Designing a nanobody against ribosomal protein uL22

The target is large ribosomal subunit protein uL22 from Candidatus Gottesmanbacteria.

Target sequence: MDYTATIKYIRTSPRKLRLVADAVRALPIERALGALLHVPQAAARPLADAISSAVANAKAKQADVSGLTFKTLEIGGGPVMKRYREVSRGQAHGYKKRMSHIRVVLTDEHKSETVTKRVT

Starting nanobody, numbered sequentially along the chain: QVKLQESGGGLVQPGESLTLSCAVSVRTFRLFAMGWYRQAPGKQREMVASIFRFGLTYYLDSVKGRFTVSRDNTKNTVKLQMNSLKPEDTAIYYCNAVDLGSRGFPDYWGQGTQVTVSS

Computed backbone of the complex, before any changes:
Amino acid sequence: MDYTATIKYIRTSPRKLRLVADAVRALPIERALGALLHVPQAAARPLADAISSAVANAKAKQADVSGLTFKTLEIGGGPVMKRYREVSRGQAHGYKKRMSHIRVVLTDEHKSETVTKRVT
Amino acid sequence: QVKLQESGGGLVQPGESLTLSCAVSVRTFRLFAMGWYRQAPGKQREMVASIFRFGLTYYLDSVKGRFTVSRDNTKNTVKLQMNSLKPEDTAIYYCNAVDLGSRGFPDYWGQGTQVTVSS
């Protein structure tokens, strides 16, 4: 069973989100949330809420969340808002406003070679 | 132990509003993911709204724009403002809490509050 959450149009840049996602992707879900929920960095907040919503979806379907691992933790780039000015030098107020998407997939289908297989 | 107490249900006419409240008896409330579910007679329980620590919210499509979920981390409460109520909103509404600060992410349910929208 896979449990998903998608958050779109996050104001935090994809680069900042990917740095935080990479730091937690290999962790068990409990450790990942423990790290994200207690840190002050703004980039951790949308990741924490995205993972939390996937956990809540799993709980609603009565999944055992202790067995969940990341199948997917992807940061997609959103629209880049850029203003172009061709009028005058030094008066351009162009800046890039990048939005991000987060896609979380949690799975209880990690390695099927469990203790049960050894017993039989 | 974690206790959830819903309040604010009642009988209303179509188009009227209600505010549901859920009081949660913990000191670590801000580490909880909160949700409102409802169950009409003969139907499965369905998620109506959810709210997470940093402000992410989700809504059931049929209530989006009419219902607003909010949380007050100082009063340990979550509220559901229900506007433009319709007869199909009639159900028992349950508060749900998932403790994201505890191992195993235990969840807790209130006993429910009845909302009836009559014709």

All structures and binding effects described here were predicted by computation, and none was measured.

The first candidate carried Phe52→Ala/Phe105→Glu, and its predicted affinity was far lower than that of the starting design, which remained the baseline. The binder's Phe52, in CDR2, had rested against target Asp49, Ser52, Ser53 and Ala56. Its Phe105, in CDR3, had occupied a mostly hydrophobic patch formed by target Ile29, Glu30, Leu33, Val55 and Val65. The variant had no reliable binding pose. Removing one ring and replacing the other with a charge could each have been costly.

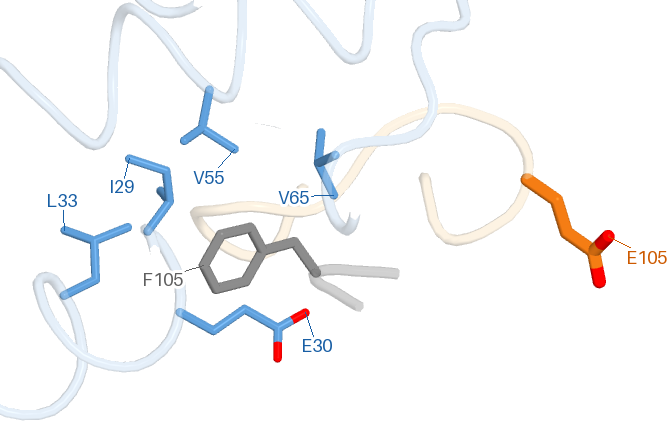
Phe105→Glu is overlaid on the baseline pose near target Ile29, Glu30, Leu33, Val55 and Val65, with the old side chain gray, the new one orange and target residues blue. These views use one predicted model apiece and draw its polar contacts as dashes; some don't hold up in repeat predictions, and the text doesn't count them.

Val98→Glu, in CDR3, lowered predicted affinity sharply and was dropped. Valine had touched target Lys59, and glutamate kept that contact while adding a salt bridge. Elsewhere, binder Tyr37 lost target Ala60, Tyr58 lost its hydrogen bond to the backbone of target Thr6, and Leu100 lost target Ser52. The pairing of opposite charges looked favorable, but in this setting it may have come with a poorer overall fit.

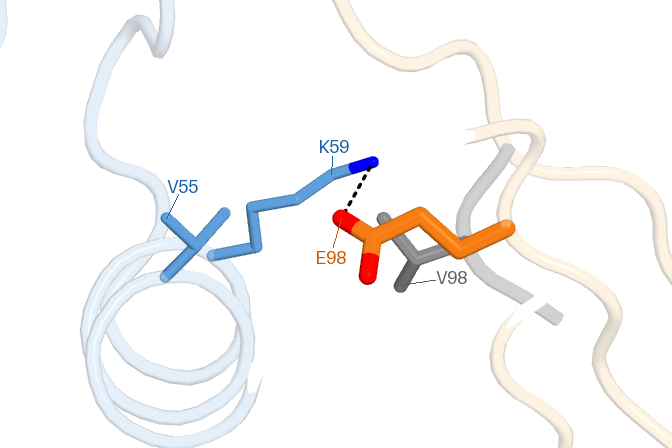
Val98→Glu is shown beside target Val55 and Lys59.

With Asp107→Trp, also in CDR3, predicted affinity was much lower, and the baseline stood. The aspartate had lain against target Lys59 and formed a salt bridge with it. Tryptophan is neutral and far bulkier, so lost charge pairing, crowding or both may explain why the variant could not be placed with confidence.

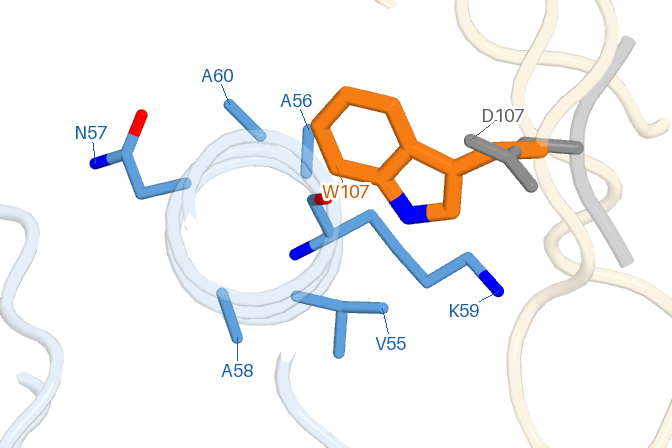
Asp107→Trp is overlaid on the baseline pose beside the target stretch from Val55 to Ala60.

The next candidate, Phe54→Tyr/Gly104→Asp, had far lower predicted affinity and was set aside. In CDR2, Phe54 had contacted target Arg45, Ala48 and Asp49, with its backbone hydrogen-bonded to Asp49. In CDR3, the backbone of Gly104 had bonded to target Glu30. No dependable pose emerged. An aspartate next to Glu30 could be repelled, and the added hydroxyl at 54 might not fit, but the pair did not separate these possibilities.

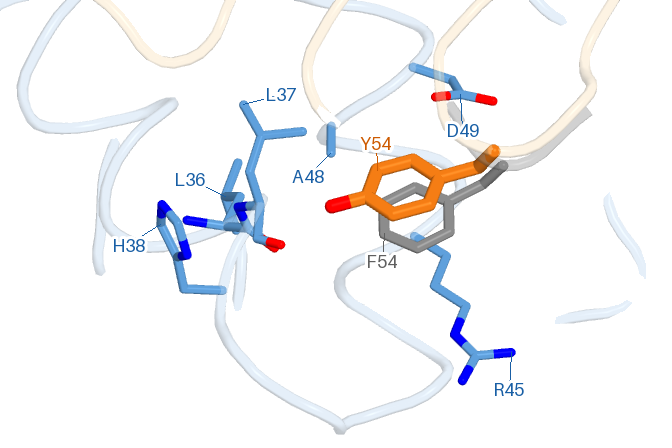
Phe54→Tyr is overlaid on the baseline pose near target Leu37, Arg45, Ala48 and Asp49.

Phe105→Gly gave a much lower predicted affinity and was not kept. The edit removed the whole side chain from the hydrophobic patch around target Leu33 and Val65, and the pose became uncertain. Glycine could in principle still make the backbone hydrogen bond that Phe105 made to target Lys59, which suggests that the ring itself mattered.

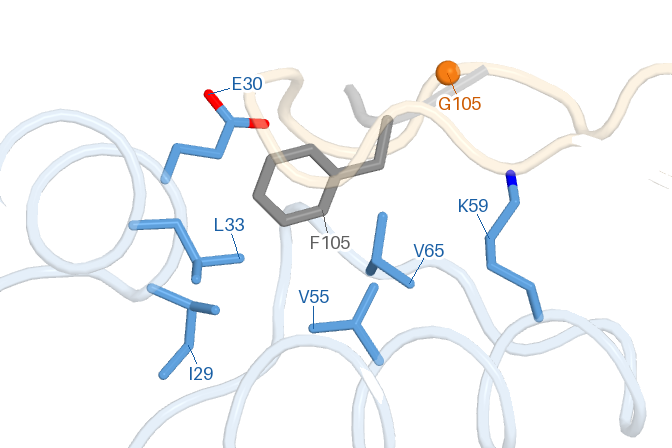
Phe105→Gly is overlaid on the baseline pose among target Ile29, Glu30, Leu33, Val55, Lys59 and Val65.

For Phe52→Tyr/Leu56→Lys, both in CDR2, predicted affinity fell a long way, leaving the baseline in place. Leu56 had nestled against target Ile7 and Asp49 and bonded to Asp49 through its backbone. Lysine might seem a natural partner for that aspartate, but it also brings charge close to the nonpolar Ile7. With no trustworthy pose, and a new hydroxyl on the ring at 52 as well, the cause remained open.

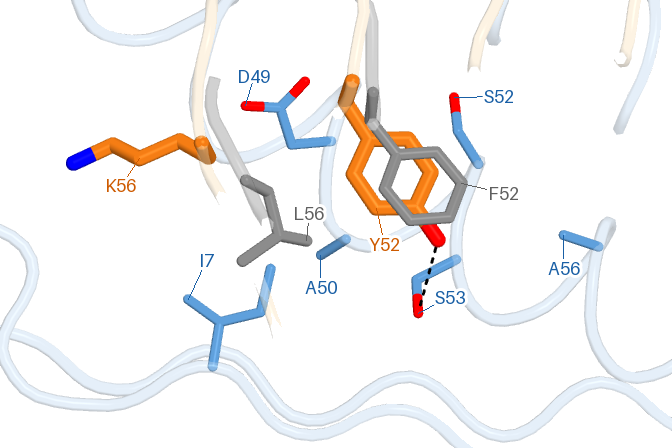
Phe52→Tyr/Leu56→Lys is shown with target Ile7, Asp49, Ala50, Ser52, Ser53 and Ala56.

Phe105→Tyr made predicted affinity much lower and was discarded. Tyrosine differs only by a hydroxyl, yet the variant had no well-defined placement. The patch that held the phenylalanine probably lacked either the room or a hydrogen-bonding partner for a polar tip. An aromatic ring alone was apparently not enough.

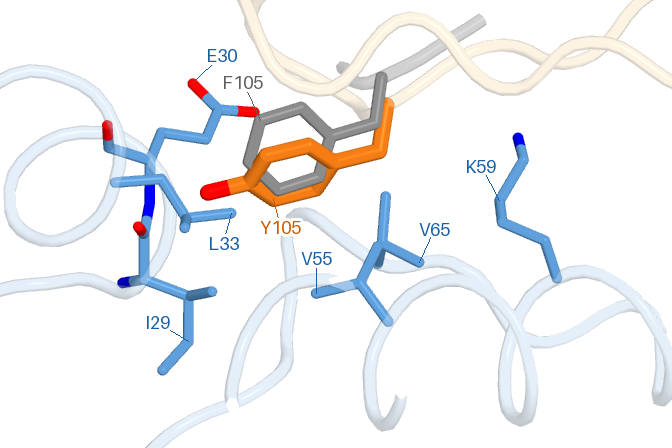
Phe105→Tyr is overlaid on the baseline pose among target Ile29, Glu30, Leu33, Val55, Lys59 and Val65.

The combination Leu56→Val/Phe105→Tyr had lower predicted affinity than the baseline and was also dropped. This binder adopted a different pose. Val56 lay against target Ser52, Val55 and Ala56 instead of Ile7 and Asp49. Tyr105 left the hydrophobic patch for target Arg45 and Pro46, bonding to Arg45 through its backbone. These contacts described another arrangement, so they did not show that either residue suited its original site.

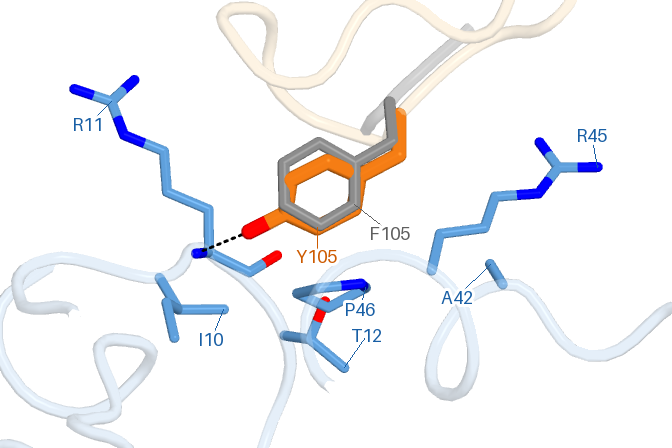
Phe105→Tyr is shown near target Ile10, Arg11, Thr12, Ala42, Arg45 and Pro46, with the old binder laid onto the new pose.

Gly104→Gln brought a large drop in predicted affinity, and glycine stayed. The contact with target Glu30 had come from the backbone, which glutamine also has, but the variant could not be positioned reliably. A long side chain may have crowded the target or disturbed the loop right beside binder Phe105.

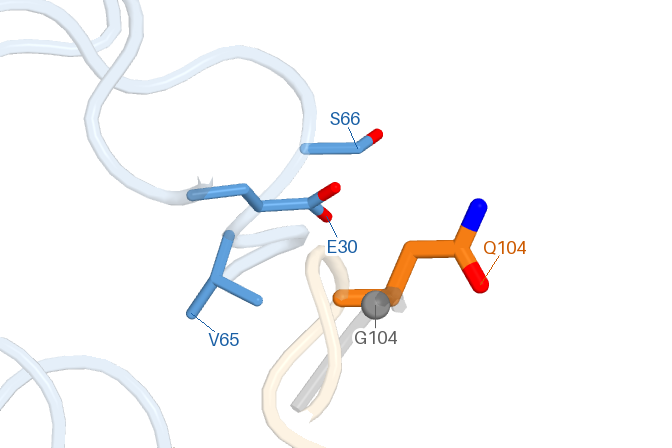
Gly104→Gln is overlaid on the baseline pose near target Glu30, Val65 and Ser66.

With Phe52→Leu, predicted affinity was far lower, so the baseline was retained. Leucine still touched target Asp49, Ser52 and Ser53 but did not reach Ala56. Binder Leu31 gained target Leu37, while Tyr58 lost its contacts with target Thr6 and Ser53, and Leu100 lost target Ser52. A broad, flat ring probably covers this helix surface better than a smaller branched chain does.

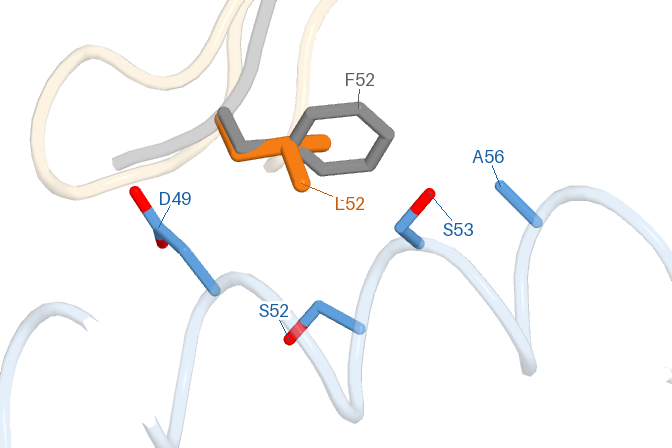
Phe52→Leu is shown against target Asp49, Ser52, Ser53 and Ala56.

Leu56→Val on its own lowered predicted affinity greatly and was not carried forward. No convincing pose replaced the one in which leucine had touched target Ile7 and Asp49. Valine is also hydrophobic, but it is shorter and branches next to the backbone. It may have fallen short of Ile7 or strained the loop where it bonded to Asp49.

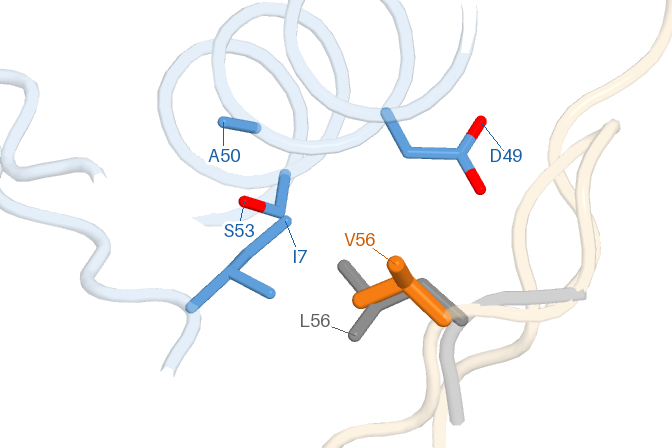
Leu56→Val is shown near target Ile7, Asp49, Ala50 and Ser53.

Arg53→Ile, in CDR2, gave higher predicted affinity and became the baseline. Arginine had touched target Leu37 and hydrogen-bonded to its backbone. Isoleucine gave up that bond but kept the Leu37 contact and its own backbone bond to target Asp49. Binder Phe54 now reached Leu37 too, and framework Met47 touched target Ala56. A compact nonpolar side chain plausibly suited the leucine better. Binder Tyr58 and Leu100 lost their contacts here as well, so those losses were unlikely to explain the earlier declines by themselves.

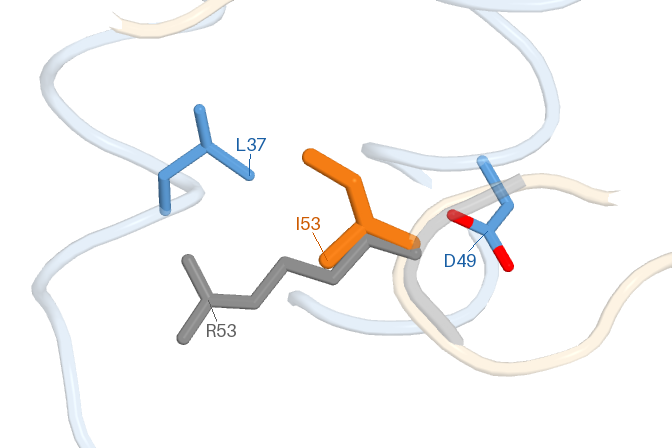
Arg53→Ile is shown beside target Leu37 and Asp49.

Predicted affinity was higher with Ala33→Asn/Val98→Glu, and both edits joined the baseline. In CDR1, Ala33 had made no steady contact, whereas Asn33 hydrogen-bonded to target Ser52. Glu98 again formed a salt bridge with target Lys59, and binder Ile53 lost its backbone bond to Asp49. Val98→Glu alone had lowered predicted affinity in the starting design, so its effect may have depended on Asn33 or Ile53, or Asn33 may have outweighed it. The gain could be assigned only to the pair.

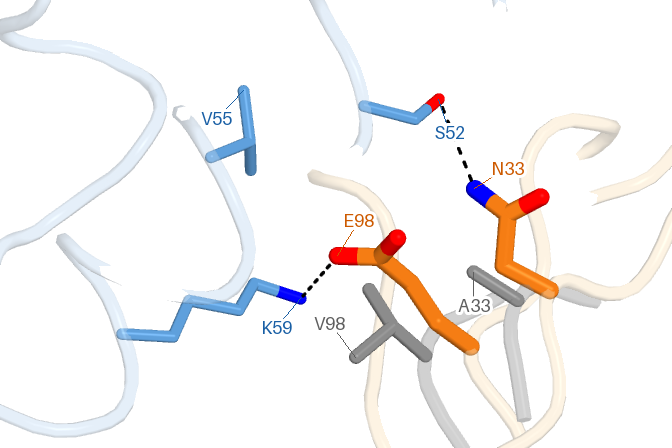
Ala33→Asn/Val98→Glu is shown with target Ser52, Val55 and Lys59.

Leu56→Pro/Glu98→Val left predicted affinity much lower, and neither edit was kept. The pose was unresolved. Proline lacks the backbone NH with which Leu56 presumably bonded to target Asp49, and returning to valine removed a salt bridge to target Lys59. Because both changed together, this candidate could not establish the value of Glu98.

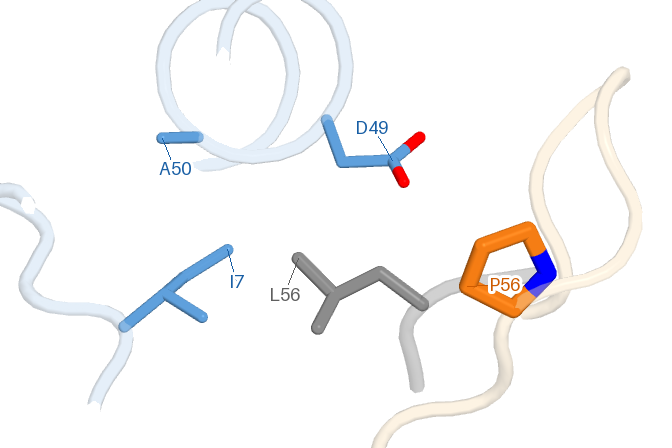
Leu56→Pro is shown near target Ile7, Asp49 and Ala50.

Gly55→Lys, in CDR2, left predicted affinity about the same, and the baseline kept glycine. Both residues hydrogen-bonded to target Asp49 through the backbone. The lysine gained no salt bridge despite the nearby acid, suggesting that its side chain pointed away and the main chain did the work.

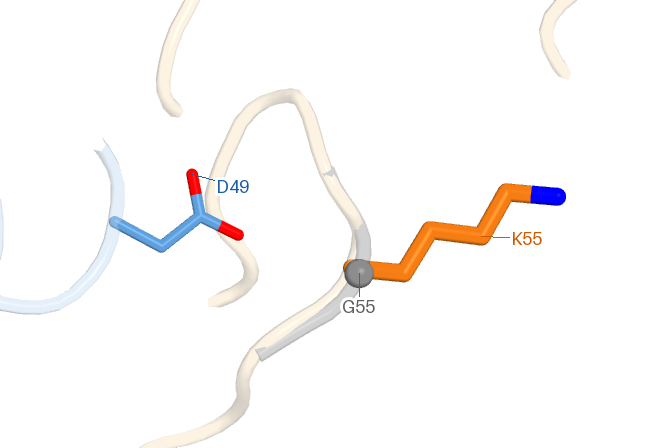
Gly55→Lys is shown next to target Asp49.

With Asn33→Ser, predicted affinity was lower, so asparagine stayed. The shorter serine only grazed target Ser52 and lost the hydrogen bond. Binder Ile53 regained its backbone bond to Asp49, while Asp107 lay less closely against target Lys59. This single edit supported a contribution from Asn33, probably because its amide could reach Ser52.

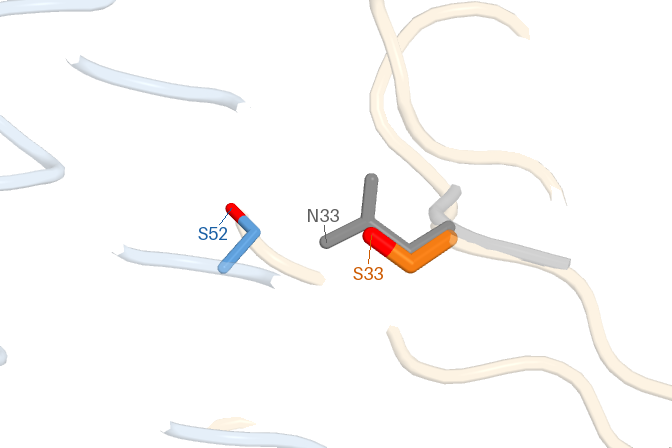
Asn33→Ser is shown beside target Ser52.

Tyr58→Val, in CDR2, raised predicted affinity and was adopted into the baseline. By this stage the tyrosine had no steady contact with the target. Valine merely brushed target Ile7 and Ser53, and binder Met47 lost target Ala56. These contacts did not explain the gain, although removing an idle, bulky ring may have eased the fit.

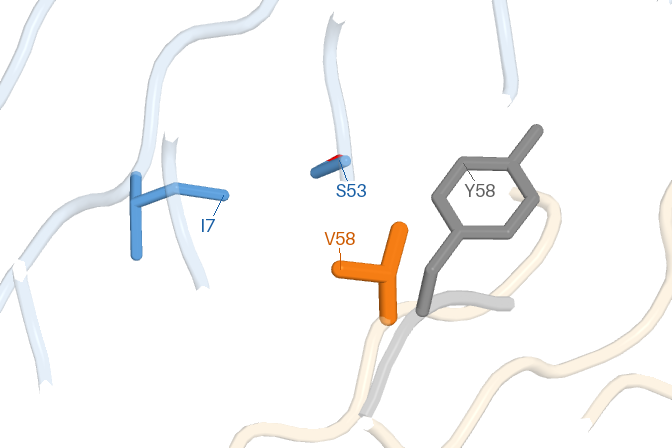
Tyr58→Val is shown near target Ile7 and Ser53.

Leu56→Pro alone produced a far lower predicted affinity and was rejected. With Glu98 still present, the pose was again unreliable, so proline was sufficient for a large loss. It probably removed the backbone bond to target Asp49 along with leucine's reach toward Ile7, and its ring may also have distorted the loop.

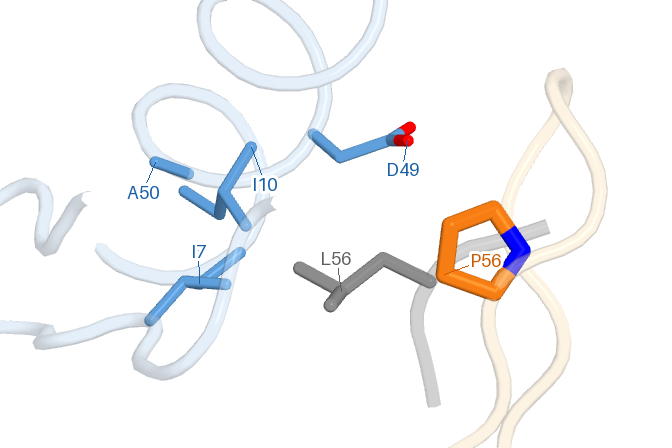
Leu56→Pro is shown among target Ile7, Ile10, Asp49 and Ala50.

For Gly104→Ser, predicted affinity was essentially unchanged, and glycine was retained. Serine preserved the backbone hydrogen bond to target Glu30. Set beside the glutamine result, this suggested that the position could accommodate a small side chain but not a long one.

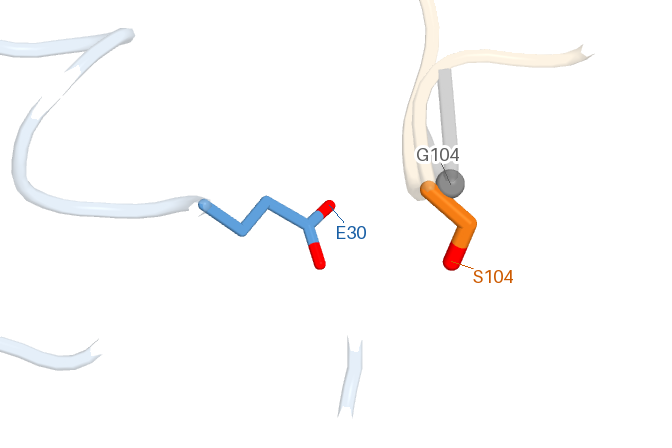
Gly104→Ser is shown beside target Glu30.

The best design overall carried Ala33→Asn/Arg53→Ile/Tyr58→Val/Val98→Glu. Its predicted affinity was far higher than that of the starting nanobody, and its interface was modelled with confidence.

Final sequence: QVKLQESGGGLVQPGESLTLSCAVSVRTFRLFNMGWYRQAPGKQREMVASIFIFGLTVYLDSVKGRFTVSRDNTKNTVKLQMNSLKPEDTAIYYCNAEDLGSRGFPDYWGQGTQVTVSS

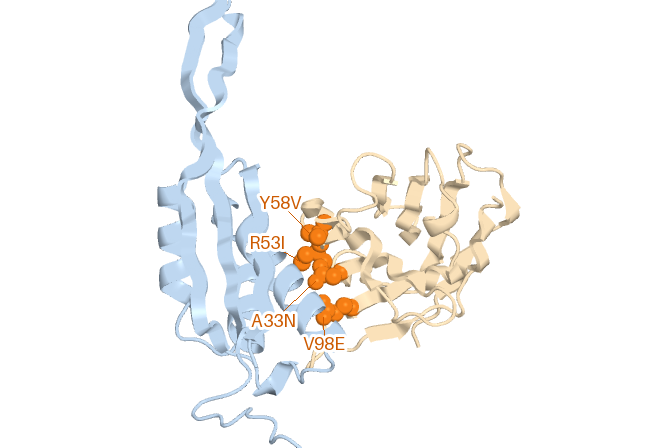
The final complex is shown with the target in pale blue, the binder in pale orange and the side chains that differ from the start as orange spheres.

For this largely helical site, the predictions favor a binder that combines closely fitted hydrophobic side chains with backbone hydrogen bonds. In CDR2, they favor Phe52 over target Asp49, Ser52 and Ser53, and Leu56 against target Ile7. Phe54 covered target Leu37, Arg45 and Ala48, though it was never edited alone, and the backbones of binder residues 54 to 56 all bonded to target Asp49. Isoleucine was preferred to arginine at 53, and valine to tyrosine at 58, although neither made a firm contact in the final model. In CDR1, Asn33 supplied a polar group long enough to reach target Ser52.

In CDR3, the predictions favor Phe105 against target Glu30, Leu33 and Val65, preceded by glycine or serine at 104, whose backbone bonded to Glu30. Binder Leu100 added a nonpolar contact with target Leu37. The acidic Asp107 and Glu98 both paired with target Lys59, but Glu98 was favored only in the company of Asn33 and Ile53.

The predictions argue against shrinking Phe52 or Leu56, putting proline at 56, removing the ring at 105 or giving it a hydroxyl, placing a long side chain at 104, and trading the charge at 107 for bulk. They also caution against adding a charge simply because an opposite one lies nearby, since a new salt bridge did not by itself guarantee higher predicted affinity.